Mutations in an antibody Fv modelled against a Paenibacillus HPr domain-containing protein

Target sequence: MKALKITMQTDGFPVLFAKQLSQAAAAYTSEIRIIWEERNIISDVKSILGLMALEVKKGTVLTLTFDGSDEEQAMELEKLFE

Starting Fv sequence: VH: EVQLQQSGAELVRPGSSVKISCKGSGYDFTSSAINWVKQRPGQGLEWIGQILALIDIANYNGKFKGKATLTADKSSSTAYMQLSSLTSEDSAVYFCASGLDFLQLEFLFWGQGTSVTVSS VL: DIVLTQSPASLTVSLGQRATISCRASESLYFDGNNYLHWYQQKPGQPPKLLIYRASNLASGIPARFSGSGSRTDFTLTINPVEADDVATYYCQQSYDYPFTFGGGTKLEIK

The two are predicted to dock like this:
């Protein structure tokens, strides 16, 4: 399992961004999760609804985790948060 | 300076295909999507689709599925649009457009446009 | 598909007057504090140029006489005062959901 931190550049996950991110994540076989540690919330990055339910603010630090055979490649998804 | 440079004008016959290019410079080509927009003479703007070069994923306007094929080459920072089975309805100027990153959903930078003329 | 209806289709104003262009969306473009509606200016033979993003934010390098307002389904581009350089066609565009769509355009002329 690999993990990295990202900082939100938006308030929440707008519909289009949630669709882009979930679609990109679906290209990988690894389990991909986003964790809001302060609130103890874990969401599946491949789930549009799971992403949109995260009511984070710009500047919130979240943890991405990648677990599977292509976990190293899946870490490229970090670029979508930049 | 961010720049999107498109390939030159095309004069083609009905039923053929054409491939036009959009080369990005002055920014990280893999950090954003390249969008394609159609404009027929004297008409408005129509979104064709976009290509996310980072992960090689295209999203299409359903009107253009089967007509347009979007690809990208990361090593040359170039996006391509192929238009197939050309008819006079495909005669238009085609623009590529982008923002600086995936979070910039507005089209900040535009190519100069590529004119495609389909004549019998 | 989200339909954007612009009005008027054409507009003629005198130099120094106020121009107001409307864009109405068939669905709300609002999510969590933002409206995903953008405005562009296009002159003949040129690509579109971004004026306003996310309803009300002035793009870099655009004069302050351009402004945007509105929320959810009803949006307005205001040019005040109108100058000779503003003769162009204006488009709204939404990036709320796929497919991205444009309004039909508003042609601004000066009498």
């Amino acid at each position: 399992m690999k993990a990295l931190k990202i900082t939100m550049q938006t308030d929440g996950f707008p519909v289009l961004f949630a669709k882009q991110l979930s679609q990109a994540a679906a290209a990988y076989t690894s389990e991909i999760r986003i964790i809001w540690e302060e609130r103890n919330i874990i969401s599946d990055v491949k789930s549009i609804l799971g992403l949109m339910a995260l009511e984070v603010k710009k500047g919130t630090v979240l943890t991405l985790t990648f677990d599977g055979s292509d976990e190293e490649q899946a870490m490229e998804l970090e670029k979508l948060f930049e | 300076e961010v720049q999107l440079q498109q390939s030159g004008a095309e004069l083609v016959r009905p039923g053929s295909s054409v491939k036009i290019s959009c080369k990005g410079s002055g920014y990280d080509f893999t950090s954003s999507a390249i969008n394609w927009v159609k404009q027929r003479p004297g008409q408005g703007l129509e979104w064709i689709g976009q290509i996310l070069a980072l992960i090689d994923i295209a999203n299409y306007n359903g009107k253009f599925k089967g007509k347009a094929t979007l690809t990208a080459d990361k090593s040359s920072s170039t996006a391509y649009m192929q238009l197939s089975s050309l008819t006079s309805e495909d005669s238009a100027v085609y623009f590529c457009a982008s923002g600086l990153d995936f979070l910039q959903l507005e089209f900040l930078f535009w190519g100069q446009g590529t004119s495609v003329t389909v004549s019998s | 598909d989200i339909v954007l209806t612009q009005s008027p289709a054409s507009l003629t104003v005198s130099l120094g007057q106020r121009a107001t262009i409307s864009c109405r969306a068939s669905e709300s473009l609002y999510f969590d504090g933002n409206n995903y509606l953008h405005w562009y200016q296009q002159k003949p033979g040129q690509p579109p140029k971004l004026l306003i993003y996310r309803a009300s934010n002035l793009a870099s390098g655009i004069p302050a006489r351009f402004s945007g307002s509105g929320s959810r389904t009803d949006f307005t581009l205001t040019i005040n005062p109108v100058e000779a350089d503003d003769v162009a066609t204006y488009y709204c565009q939404q990036s709320y959901d796929y497919p991205f769509t444009f309004g039909g355009g508003t042609k601004l002329e000066i009498k």

All structures and outcomes described here were predicted by computation, and none was measured experimentally.

Trial 1. H:I55->L + L:Y36->I was predicted to destabilize the complex severely. (H: and L: mark the Fv's heavy and light chains, each numbered sequentially; residues without a prefix are the target's.) In the starting design, the first incumbent, H:I55 of CDR-H2 rested against A24 and L:Y36 of CDR-L1 against P14. The variant could not be placed reliably, so its contacts were unknown. Aromatic rings stack well on proline, which may have made the tyrosine the costlier loss.

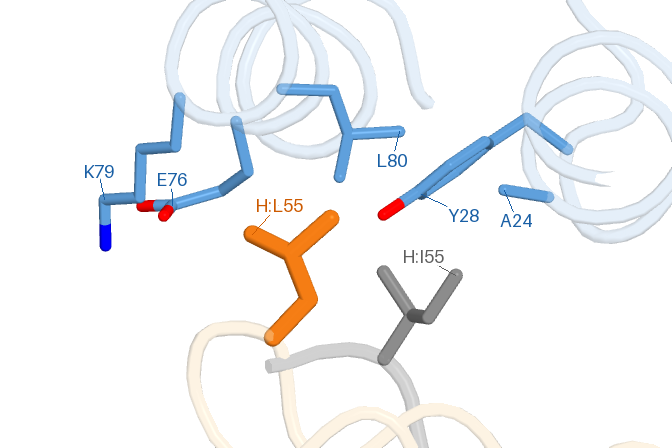
H:I55->L near A24, K79 and L80, with the old side chain in gray, the new one in orange and target residues in blue. Only one of the repeated predictions is pictured each time, with dashes for its possible hydrogen bonds; some don't hold up in repeat predictions, and the text doesn't count them.

Trial 2. A large predicted loss of stability followed H:N59->Q + L:Y98->L. H:N59 had hydrogen-bonded to Q23, while L:Y98 of CDR-L3 had lain against L16 and hydrogen-bonded to Q20. No dependable binding geometry emerged. Leucine could not supply tyrosine's hydrogen bond, and glutamine's extra carbon may have displaced the amide.

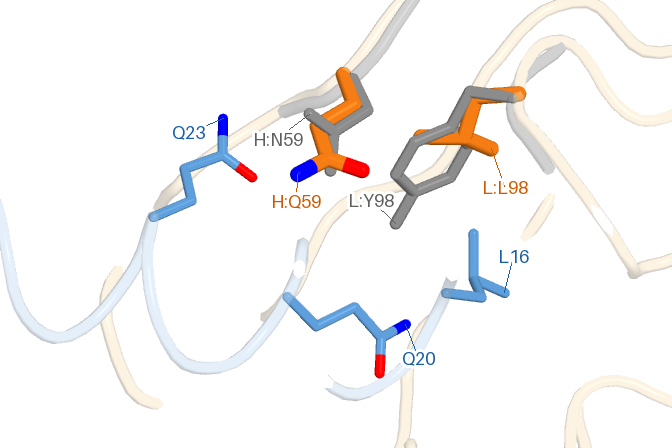
L:Y98->L and H:N59->Q with L16, Q20 and Q23.

Trial 3. H:A53->P + H:I57->R + L:D32->N + L:D97->S was predicted to destabilize the complex. H:A53 had made no consistent contact, H:I57 had touched Q23, and L:D32 had met D11 and hydrogen-bonded to the G12 backbone. L:D97 had formed a salt bridge with K19, which neutral serine could not reproduce. With four changes and an uncertain pose, none could be singled out.

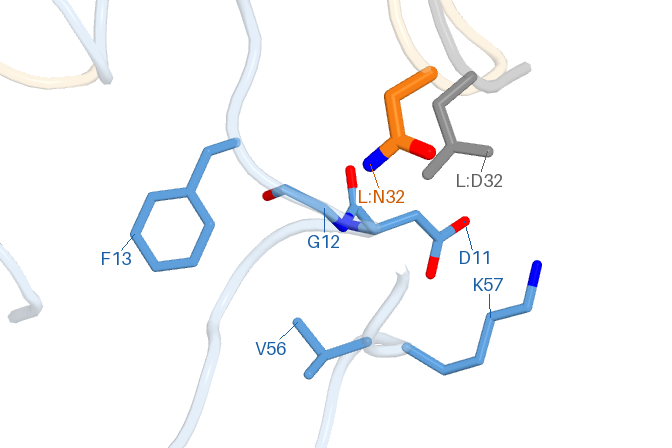
L:D32->N near D11, G12 and K57.

Trial 4. With H:D101->L + L:D97->T, the modelled complex was less stable than the incumbent's. H:D101 of CDR-H3 had only grazed E82, so it had little direct contact to lose. The new contacts were unresolved, but threonine lacked the charge to pair with K19, making the lost salt bridge a plausible cause.

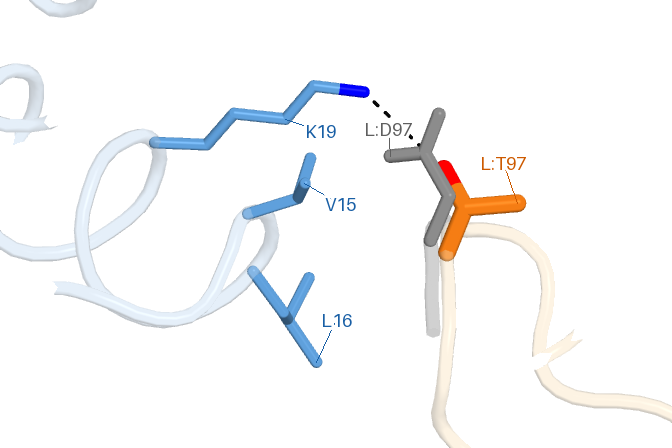
L:D97->T beside V15, L16 and K19.

Trial 5. On its own, H:L52->Y was predicted to destabilize the complex strongly. This CDR-H2 leucine had held no persistent contact with the target, and the variant had no trustworthy pose, so the contacts did not explain the result. The larger ring may have crowded the interface or disturbed its own loop.

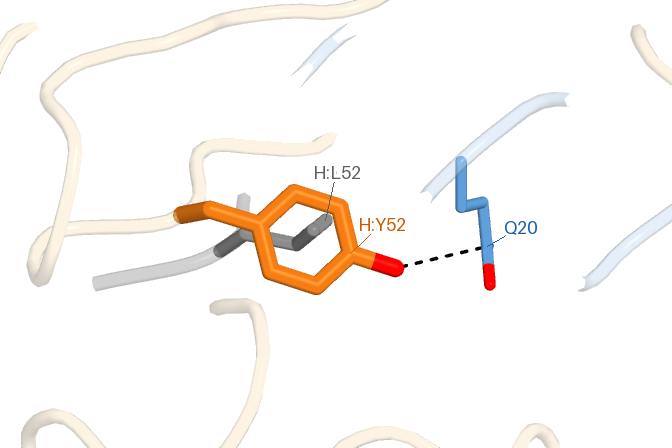
H:L52->Y near Q20.

Trial 6. L:S95->N + L:Y96->F sharply lowered the predicted stability of the complex. In CDR-L3, L:S95 had brushed L16 and L:Y96 had leaned on V15. The variant's placement was uncertain. Since phenylalanine retained the ring, either the missing hydroxyl or the bulkier residue at L:95 may have been responsible.

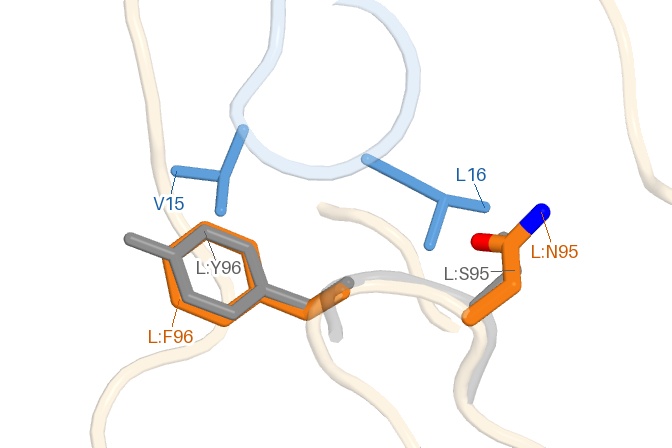
L:Y96->F and L:S95->N with V15 and L16.

Trial 7. Destabilization was also predicted for H:L105->K + L:S95->R. H:L105 of CDR-H3 had packed against L16, the same residue that L:S95 lightly touched. Although no reliable pose was obtained, two long, charged side chains were probably poor partners for this hydrophobic spot, where burial would have cost them their hydration.

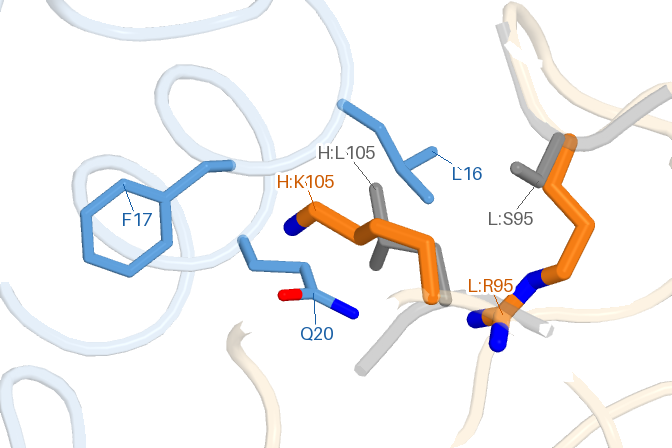
H:L105->K and L:S95->R near L16, F17 and Q20.

Trial 8. H:N59->G + L:D97->N was predicted to destabilize the complex. Glycine removed the side chain that had bonded to Q23, and asparagine kept the shape of L:D97 without the charge that had attracted K19. Either loss could have mattered, and the variant's geometry was too uncertain to distinguish them.

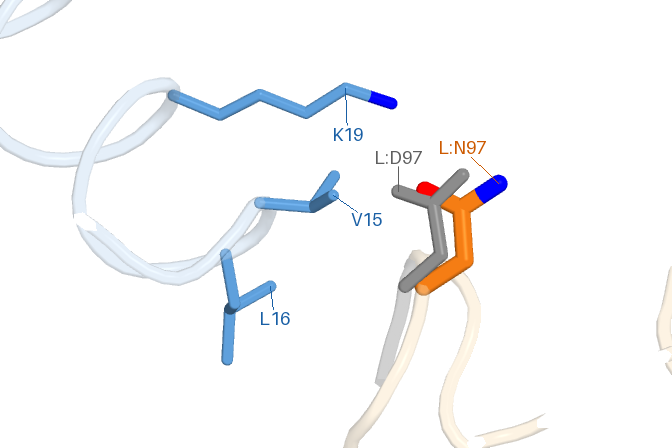
L:D97->N beside V15, L16 and K19.

Trial 9. The prediction for L:S95->F + L:D97->N was a greatly destabilized complex. The variant, which had no dependable pose, again lacked the acid opposite K19. Phenylalanine might have suited L16 chemically, but this was the third unfavorable variant with an enlarged L:95, suggesting limited room there, although none had changed that position alone.

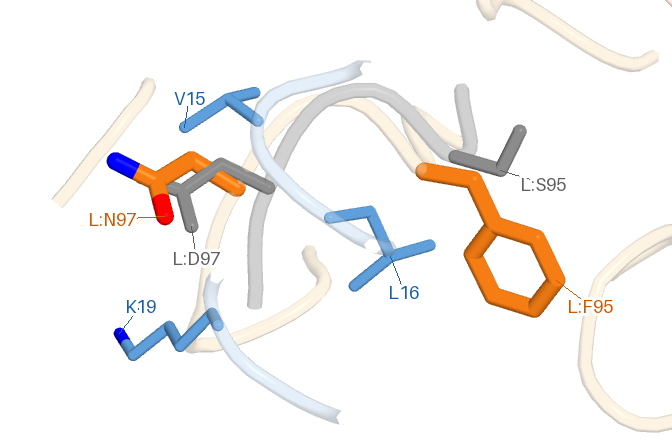
L:D97->N and L:S95->F with V15, L16 and K19.

Trial 10. H:Q50->T + L:D32->N reduced the computed stability of the complex. H:Q50 of CDR-H2 had made only marginal contact with Q20, and asparagine could in principle have kept the bond from L:32 to the G12 backbone. The old contacts thus offered no clear explanation, and the new ones could not be established.

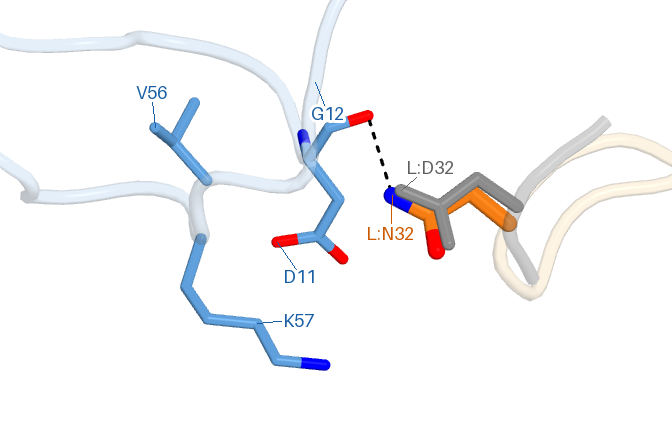
L:D32->N near D11, G12, V56 and K57.

Trial 11. H:D101->E was predicted to leave the stability of the complex essentially unchanged. The longer glutamate reached E82 more fully than aspartate had, but this brought two acids together, and repulsion may have offset the added packing. The starting design remained the incumbent.

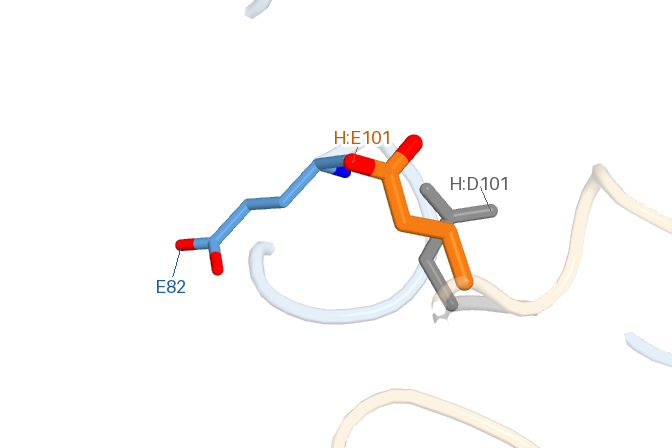
H:D101->E beside E82.

Trial 12. L:D32->Y was predicted to stabilize the complex. Aspartate had touched D11 and hydrogen-bonded to the G12 backbone; tyrosine gave up that bond but lay across D11, G12 and E55. The gain probably came from spreading a broad ring over these target loops, perhaps helped by removing a negative charge near two acids. This variant became the incumbent.

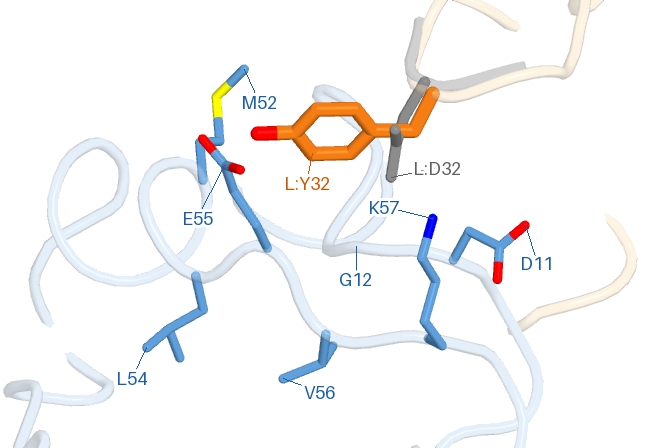
L:D32->Y among D11, G12, E55 and V56.

Trial 13. H:F102->H + L:F31->R + L:S95->L + L:F100->A was predicted to destabilize the complex markedly. H:F102 had packed against L80, L:F31 against G12, F13 and P14, and L:F100 against L16, which L:S95 also skimmed. The variant could not be positioned with confidence. Exchanging three phenylalanines for polar or small residues probably removed too much nonpolar contact, though their separate roles were unresolved.

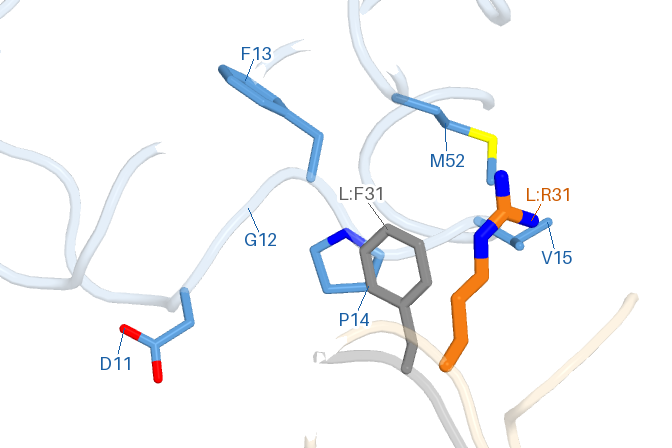
L:F31->R near G12, F13, P14 and M52.

Trial 14. For H:F102->G + L:D97->S, a severe destabilization was computed, and no reliable pose was found. Glycine left no side chain to cover L80 and may have loosened CDR-H3. Serine replaced an aspartate that had both touched V15 and paired with K19, so two separate parts of the interface were probably weakened.

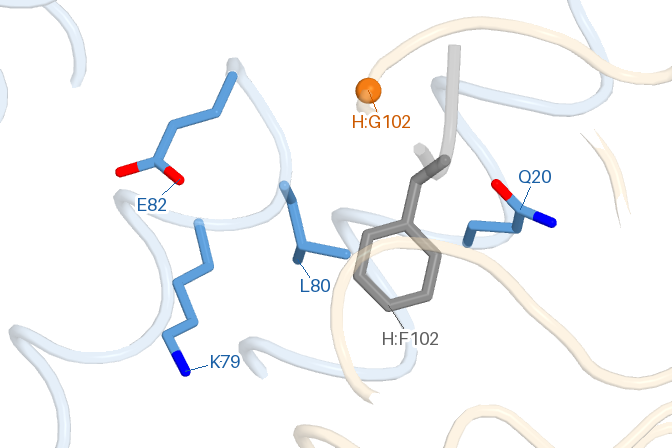
H:F102->G near Q20, K79, L80 and E82.

Trial 15. Together, H:L54->K + H:L105->F were predicted to stabilize the complex. H:L54 of CDR-H2 had rested on E76 and K79; lysine kept the K79 contact and added a hydrogen bond to its backbone. H:F105 stayed on L16, offering a larger nonpolar face than leucine. Nearby, H:I55 moved from A24 to L80 and H:F102 gained F17, while H:T30 lost its bond to K79 and H:L103 lost Q9. Either mutation might have supplied the benefit, and both entered the new incumbent.

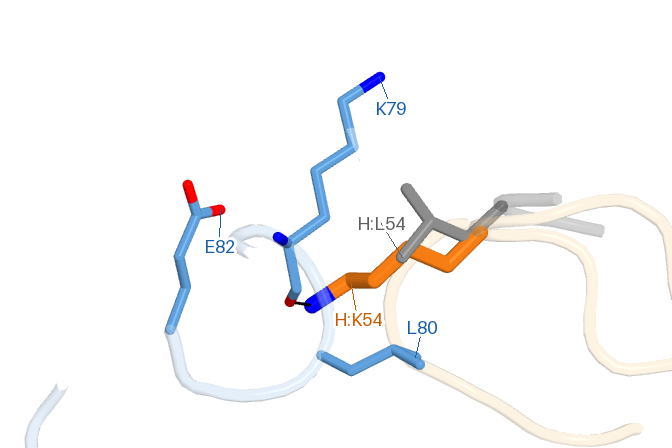
H:L54->K with K79, L80 and E82.

Trial 16. L:Y32->I + L:Y96->D + L:D97->P + L:F100->I brought a steep fall in the predicted stability of the complex. It removed the rings lying on D11, G12 and E55 (L:Y32), on V15 (L:Y96) and on L16 (L:F100), along with the salt bridge to K19. The new contacts were indeterminate. An acid facing V15 and a proline constraining CDR-L3 may have compounded these losses.

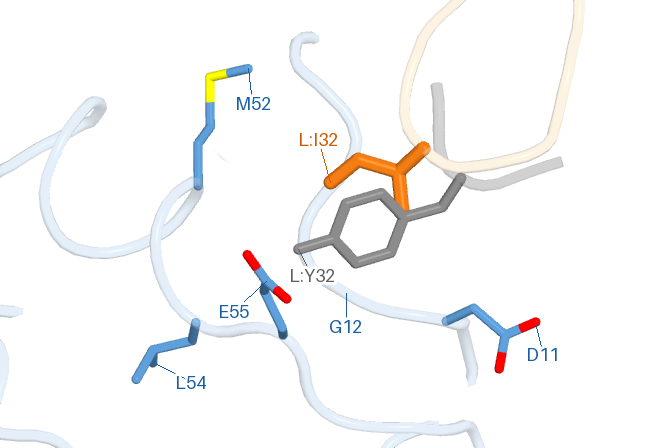
L:Y32->I near D11, G12 and E55.

Trial 17. H:I57->P + H:F105->L + L:F31->V + L:D97->Q was predicted to destabilize the complex greatly. In the incumbent, H:I57 had touched Q23 and A24, H:F105 had covered L16, L:F31 had lain on F13 and P14, and L:D97 had met V15 and K19. No credible pose resulted. H:L105 had been tolerated earlier, so the proline, the smaller side chain at L:31 and the lost charge were likelier causes of so large a drop.

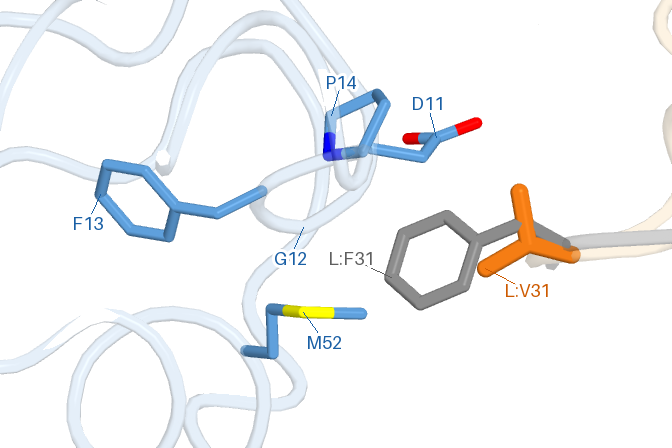
L:F31->V near G12, F13, P14 and M52.

Trial 18. H:I57->R + L:F31->Y + L:G33->L + L:F100->S was predicted to stabilize the complex. L:Y31 kept the contacts with F13 and P14, extended to G12 and M52, and hydrogen-bonded to the backbones of F13 and M52. L:L33 reached D11 and K57, where glycine had made no lasting contact. Neighboring L:Y32 gained V56 and a bond to the E55 backbone, and H:K54 formed a salt bridge with E82. Meanwhile, H:R57 retained Q23 but not A24, L:S100 no longer held L16, H:N59 lost its bond to Q23, and H:F102 lost F17 and Q20. The richer CDR-L1 contacts probably outweighed these losses, although no mutation was isolated. All four were kept.

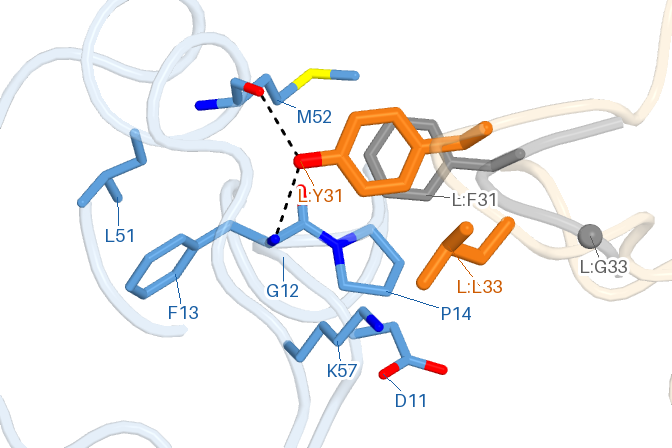
L:F31->Y and L:G33->L with D11, G12, F13, P14, M52 and K57.

The trial 18 variant was the best design overall, with a confidently modelled interface and a predicted stability far above that of the start. It carried H:L54->K + H:I57->R + H:L105->F + L:F31->Y + L:D32->Y + L:G33->L + L:F100->S.

Final Fv sequence: VH: EVQLQQSGAELVRPGSSVKISCKGSGYDFTSSAINWVKQRPGQGLEWIGQILAKIDRANYNGKFKGKATLTADKSSSTAYMQLSSLTSEDSAVYFCASGLDFLQFEFLFWGQGTSVTVSS VL: DIVLTQSPASLTVSLGQRATISCRASESLYYYLNNYLHWYQQKPGQPPKLLIYRASNLASGIPARFSGSGSRTDFTLTINPVEADDVATYYCQQSYDYPSTFGGGTKLEIK

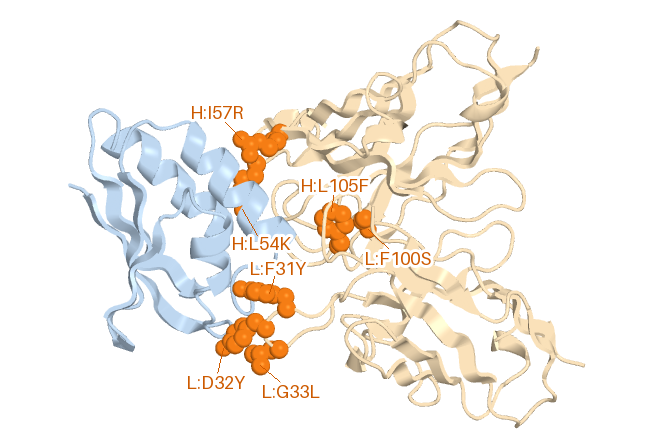
The whole final complex, with the target in pale blue, the Fv in pale orange and side chains that differ from the start as orange spheres.

Against this target, the predictions favored broad coverage of the loops at D11–P14 and E55–K57, together with M52. Tyrosines at L:31 and L:32 supplied packing and hydrogen bonds to the target backbone, supported by leucine at L:33 and L:Y36 on P14. Only the L:32 tyrosine was shown to help by itself. On the helix from V15 to Q23, the favored design placed aromatic rings on V15 and L16 (L:Y96, L:Y98, H:F105), leucine on F17 (H:L103), aspartate opposite K19 (L:D97), and hydrogen-bonding groups at Q20 (L:Y98, H:N59). At the target's C-terminal end, it had hydrophobic side chains on L80 (H:I55, H:F102) and a lysine, H:K54, reaching the K79 backbone and E82.

The predictions disfavored tyrosine at H:52. They also went against every variant that replaced L:D97, enlarged L:S95, put a charge beside L16, or substituted a small or polar residue for H:F102, although those changes always came with others. Lengthening the acid opposite E82 gained nothing, and the ring at L:100 appeared dispensable in the final combination.